# Nanobody design against a TerB family tellurite resistance protein

Target, a TerB family tellurite resistance protein from Gammaproteobacteria (possibly a single domain of it): MRGWLKGLNSGRTVCPQQDQRRAAAALMYEVARADGQWQESESRALIQRMAARWQLTGEDAEALLDEARHTAENATDYHELIRTLRQWQPEERRDLIIDMWAVAHADGEVHPQEEYVIRKVGDLLYVAHSDFIRGKLGNV

Starting nanobody, numbered sequentially along the chain rather than by an antibody scheme: QVQLVESGGGLVQPRGSLRLSCAASGFTDPPVIMSWYRQAPGKEREMVSTILTFIGLTNYSDSVKGRFTISRDNAKNTVYLHMNSLKPEDTAVYYCNAMSLDGDPWGQGTQVTVSS

All structures and binding outcomes described here are computational predictions, not measurements.

## The CDR3 salt bridge and the CDR2 contacts

The first step makes the edit D104->E in CDR3 of the starting nanobody, and computed binding goes down. The binder's D104 forms a salt bridge with target R86. Glutamate keeps the charge and reaches one carbon farther, pairing with target R83 as well as R86. Elsewhere, binder N59 gains a hydrogen bond to target T76 and binder M99 meets target L124, while binder F54 loses touch with target V31.

These contacts do not readily explain the decline, though the longer, more flexible side chain may hold its partners less precisely. The starting design remains the template, the best design so far and the one that receives the next edit.

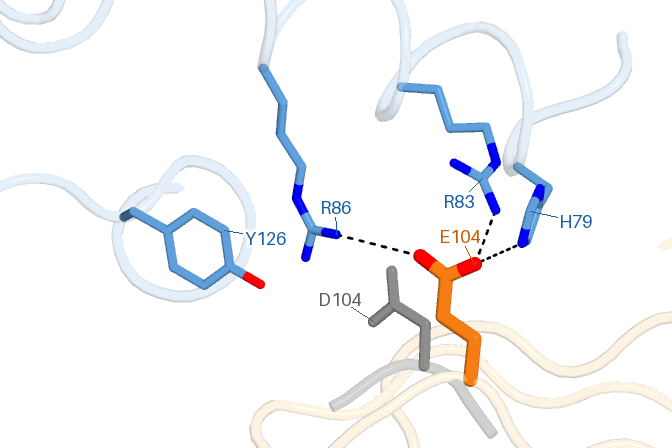
D104->E with target H79, R83, R86 and Y126, showing the old side chain in gray, the new one in orange and the target's residues in blue. Each close-up shows one of several predicted models, with close polar atoms joined by dashes; the description keeps to bonds found in a majority of the models.

With F54->D in CDR2, the modelled interface deteriorates sharply. In the template, the phenylalanine ring lies against target V31, Y116, V117, K120 and V121, a largely hydrophobic patch. The aspartate variant cannot be placed on the target with confidence, so there are no new contacts to compare.

An acid might seem a good partner for target K120, but lysine also has a long hydrocarbon stem that suits a ring. Putting a small, charged group among these nonpolar surfaces probably costs far more than any charge pairing could return. F54 stays.

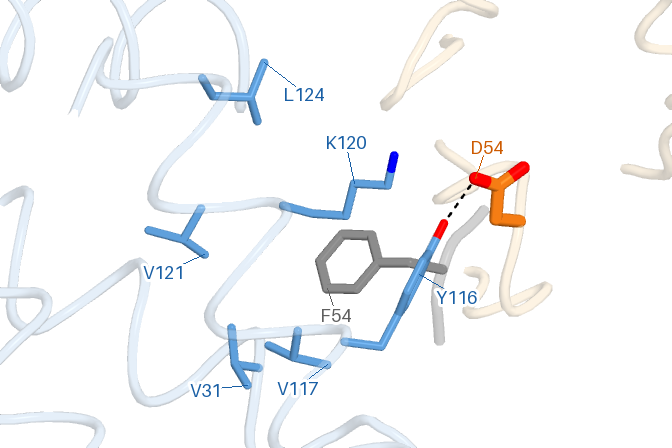
F54->D with target V31, Y116, V117, K120, V121 and L124.

The next step combines T50->V + D104->Q, and predicted affinity falls steeply. Before the edits, T50 in the binder's CDR2 rests against target Y78, and D104 pairs with target R86. After them, no reliable binding geometry emerges. Valine removes the threonine hydroxyl with little change in shape, while glutamine removes the charge needed for a salt bridge. This step alone cannot divide the blame between them, and neither edit is kept.

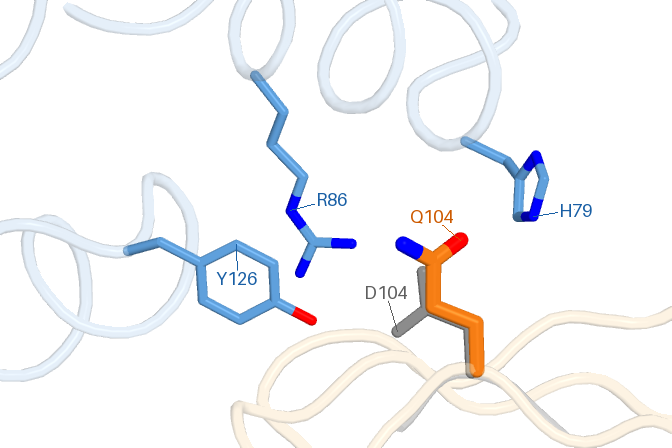
D104->Q, with the variant laid onto the earlier design's pose, near target H79, R86 and Y126.

N59->K, also in CDR2, makes the modelled interaction stronger. The binder's asparagine lies along target A75, T76 and Y78 and hydrogen bonds to the T76 backbone. Lysine keeps the Y78 contact but reaches a different set of polar partners, forming a salt bridge with target E30 and a hydrogen bond to the backbone of target A72. Binder W106, in the framework, also comes to rest against target H79.

The new positive charge sits close to target R33, which should repel it. The likely reading is that pairing with E30 and the backbone outweighs this cost. The K59 design becomes the template.

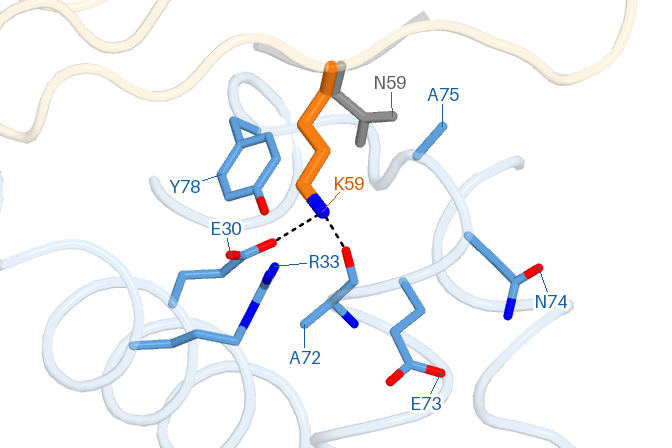
N59->K with target E30, R33, A72, E73, N74, A75 and Y78.

Predicted affinity falls with F54->L. In this template the binder's ring touches target Y116, V117, K120 and V121. Leucine still reaches Y116 and K120 but loses both valines, and the binder's framework residue M47 loses its contact with target D77. Leucine does less damage than aspartate did, which suggests that this position needs nonpolar character first, and then enough breadth to cover the patch. The template keeps F54.

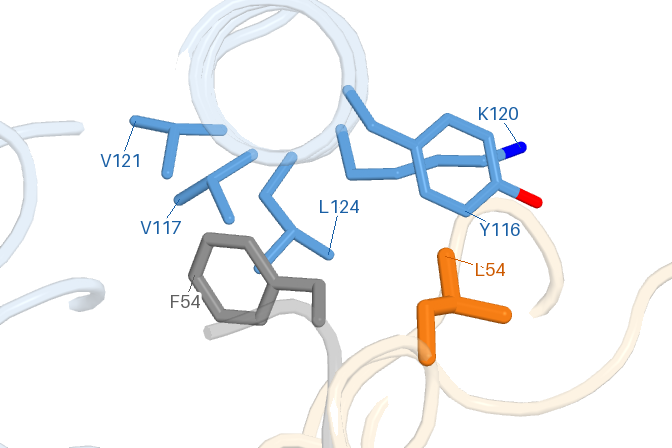
F54->L with target Y116, V117, K120, V121 and L124.

The edit K59->D is predicted to be very harmful. The lysine's salt bridge to target E30, its hydrogen bond to the A72 backbone and its contact with Y78 all disappear. Aspartate lies against target A75 and hydrogen bonds to the T76 backbone, much as the original asparagine did, but it brings a negative charge close to E30. Binder F54 also slips away from target V121.

At position 59, then, the predictions put a positive side chain first, a neutral one behind it and a negative one well behind the lysine. That pattern suggests that target E30 matters more here than the neighboring R33. K59 is retained.

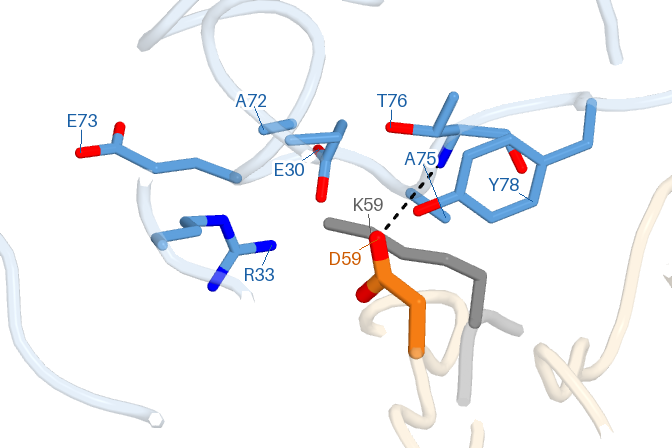
K59->D with target E30, R33, A72, E73, A75, T76 and Y78.

## Around target Y78, H79 and R86

N97->S in CDR3 leaves computed binding about where it was. The binder's asparagine hydrogen bonds to target H79 in the starting design, but in the current template it only grazes that residue, and serine does the same. Exchanging one small polar side chain for another seems to matter little when the contact is so light. With no clear gain, N97 stays.

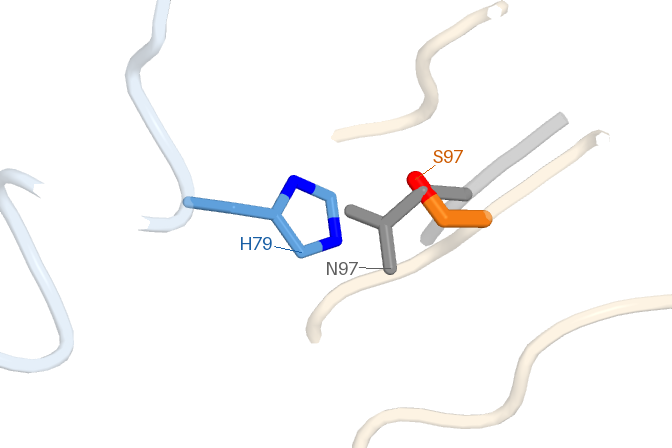
N97->S beside target H79.

M99->L, a little farther along CDR3, is predicted to be harmless, though it brings no clear benefit. Methionine sits against target H79 and I82, and leucine reaches the same residues. The side chains are similar in volume and both nonpolar, so the site appears to need neither the sulfur nor the flexibility of methionine. The template is unchanged.

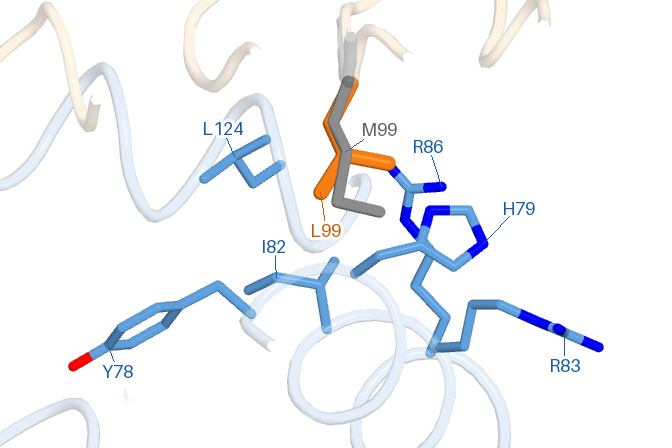
M99->L with target Y78, H79, I82, R83, R86 and L124.

After T50->F, computed binding goes down a long way. The binder's threonine touches target Y78, whereas the phenylalanine variant finds no convincing position on the target. Aromatic rings can stack well, but only if there is room for them. Position 50 lies at the base of CDR2, on the body of the nanobody, where a large ring probably cannot move aside and would crowd Y78. The edit is dropped.

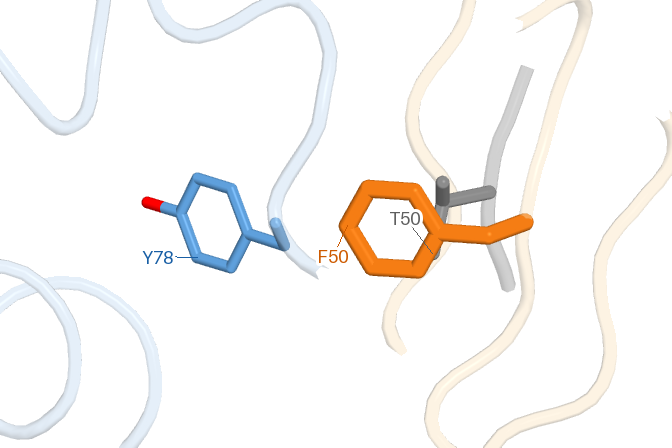
T50->F beside target Y78.

The modelled interaction gets much weaker with D104->V. Valine cannot replace the aspartate's salt bridge to target R86, and the prediction no longer settles on a trustworthy complex. Both variants with an uncharged residue at binder position 104 have now fared very poorly, while glutamate caused a more moderate decline. The negative charge therefore looks important, with aspartate's shorter reach apparently the better fit. D104 remains in the template.

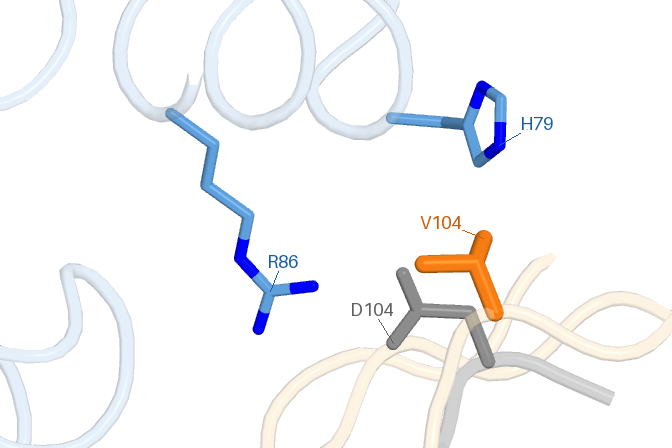
D104->V with target H79 and R86.

## The CDR1 and CDR2 side chains

I33->A + L57->I sends predicted affinity sharply down. In the template, I33 in the binder's CDR1 touches target L124, and L57 in CDR2 lies against target E30. The variant's placement is too uncertain to give new contacts. Alanine removes most of a hydrophobic side chain, while isoleucine keeps leucine's size but moves the branch next to the backbone. Either could disturb the fit, and neither is tested alone. Both are discarded.

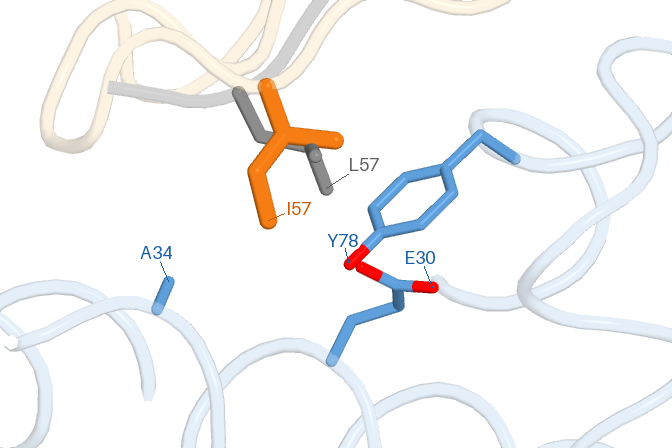
L57->I with target E30, A34 and Y78.

The pair F54->L + I55->L is predicted to be harmful. As before, leucine at binder position 54 holds target Y116 and K120 but gives up V117 and V121. At position 55, isoleucine touches target V31, A34 and V117; leucine keeps A34 and V117 and trades V31 for Q113. Since F54->L is already unfavorable by itself, it may account for the result. The second leucine does not rescue it, and the template keeps F54 and I55.

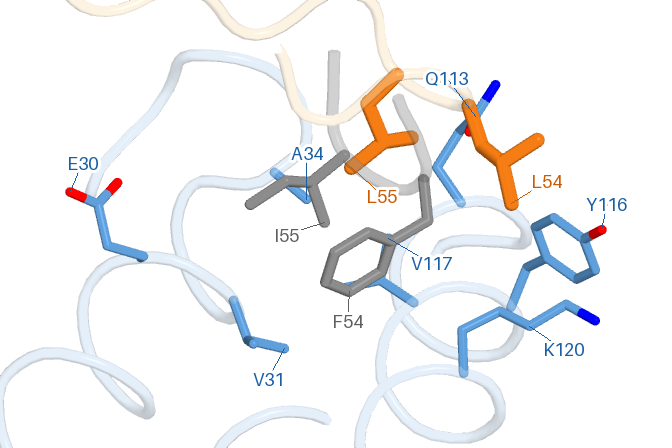
F54->L + I55->L with target E30, V31, A34, Q113, Y116, V117 and K120.

When T50->V is made alone, the modelled interface improves. Binder position 50 touches target Y78 both before and after, so the gain does not come from a new partner. Valine has nearly the shape of threonine, with a methyl in place of the hydroxyl. It plausibly offers the tyrosine ring a better nonpolar surface without the bulk of phenylalanine.

The result also points to D104->Q as the likelier cause of the earlier decline with T50->V + D104->Q, although that step was made before K59 was present. V50 joins K59 in the template.

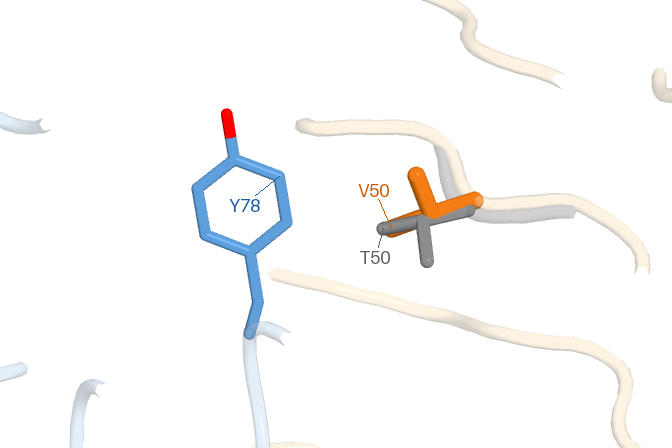
T50->V beside target Y78.

## Target E30 and the contacts of CDR3 and CDR1

Next comes L57->R + M99->L, and computed binding goes up. The binder's L57 makes only nonpolar contact with target E30 and A34. Arginine gives up A34 but lies along E30 and R33, forms a salt bridge with E30 and hydrogen bonds to the R33 backbone. Like K59, it has the positive charge of target R33 nearby. In CDR3, leucine keeps the methionine's contacts with target H79 and I82 and adds Y78.

The surrounding binder residues adjust too. L52 and I55 now touch target E30, and K59 hydrogen bonds to target Y78, while F54 loses target V31 and Y116, and I55 loses V31. Because M99->L alone made little difference on an earlier template, the arginine is the likelier source of the gain, but it is never tested separately. Both edits are carried forward.

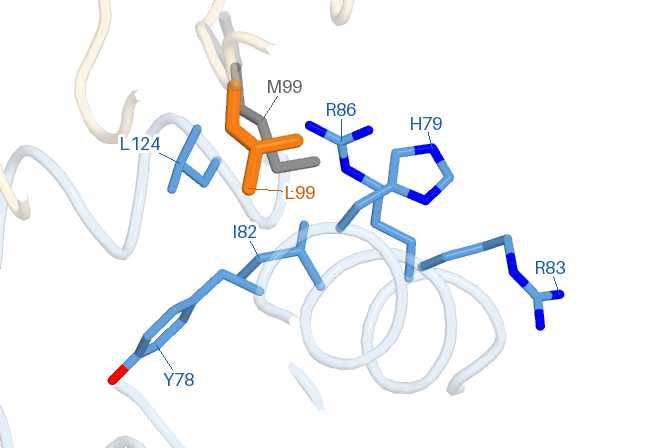
M99->L with target Y78, H79, I82, R83, R86 and L124.

L99->F makes the modelled interaction far weaker. The ring keeps the leucine's contacts with target Y78, H79 and I82 and extends to R86 and L124. Binder I33 also gains target I82, and binder F54 regains target V31 and Y116. However, CDR2 pays a price: R57 loses its hydrogen bond to the target's R33 backbone, K59 loses its hydrogen bond to target Y78, and I55 leaves target A34.

One interpretation is that the ring is too large for a site that accepts methionine or leucine, and shifts the binder enough to spoil polar contacts elsewhere. Touching more of the target does not guarantee a better predicted fit. L99 stays.

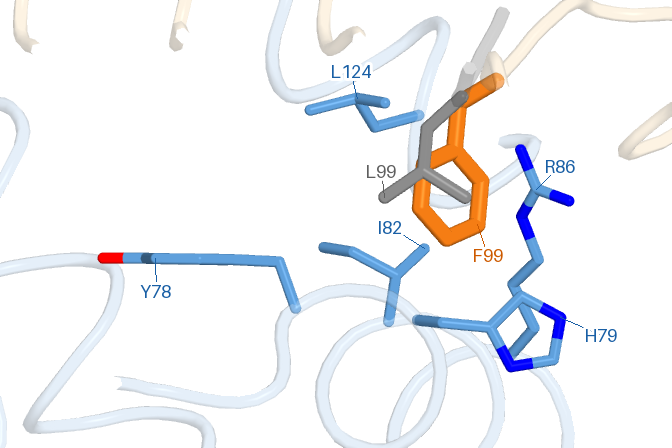
L99->F with target Y78, H79, I82, R86 and L124.

With D29->N in CDR1, predicted affinity is essentially unchanged. The binder's aspartate only brushes target K120, and asparagine has no persistent partner on the target. Binder Y37 loses a hydrogen bond to the backbone of target H79, and binder I55 loses contact with target E30, with no evident effect on the outcome. Unlike the charge on D104, this one appears peripheral. The template keeps D29.

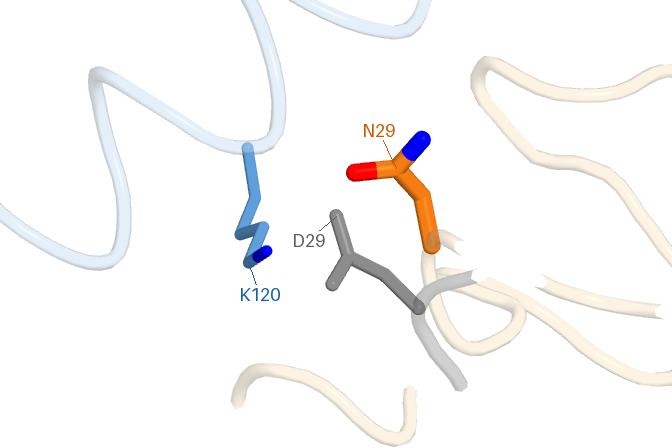
D29->N beside target K120.

## What the target wants from a binder

The best design overall carries T50->V + L57->R + N59->K + M99->L. Its computed binding is far stronger than that of the starting nanobody, and its interface is predicted with confidence.

Final nanobody sequence: QVQLVESGGGLVQPRGSLRLSCAASGFTDPPVIMSWYRQAPGKEREMVSVILTFIGRTKYSDSVKGRFTISRDNAKNTVYLHMNSLKPEDTAVYYCNALSLDGDPWGQGTQVTVSS

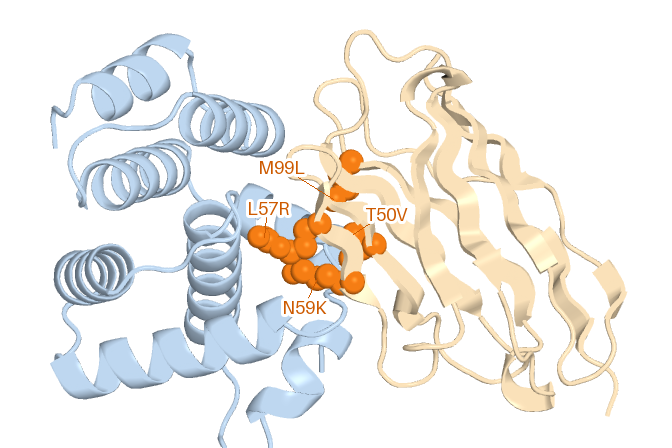
The whole final complex, with the target in pale blue, the binder in pale orange and the side chains that differ from the start as orange spheres.

The predictions favor a binder that meets the target's charges at two separate sites. Target E30 suits long, positive side chains, supplied by K59 and R57, which also hydrogen bond to the target backbone. The evidence is most direct for K59. Target R86 suits a short acid at binder position 104, where even glutamate is less favorable than aspartate.

The nonpolar contacts depend on size. Binder position 54 favors a broad aromatic ring against target V117, K120 and V121. Position 50 favors a small hydrophobic side chain such as valine against target Y78, and position 99 accepts a medium one, leucine or methionine, against target H79 and I82. Binder I33 on target L124 and I55 on target A34 and V117 are reasonable to preserve, although they were only edited in pairs. Positions 29 and 97 tolerate the conservative polar edits tried.

The predictions argue against an acid at binder position 54 or 59, a smaller side chain at 54, an uncharged residue at 104, and a bulky ring at 50 or 99.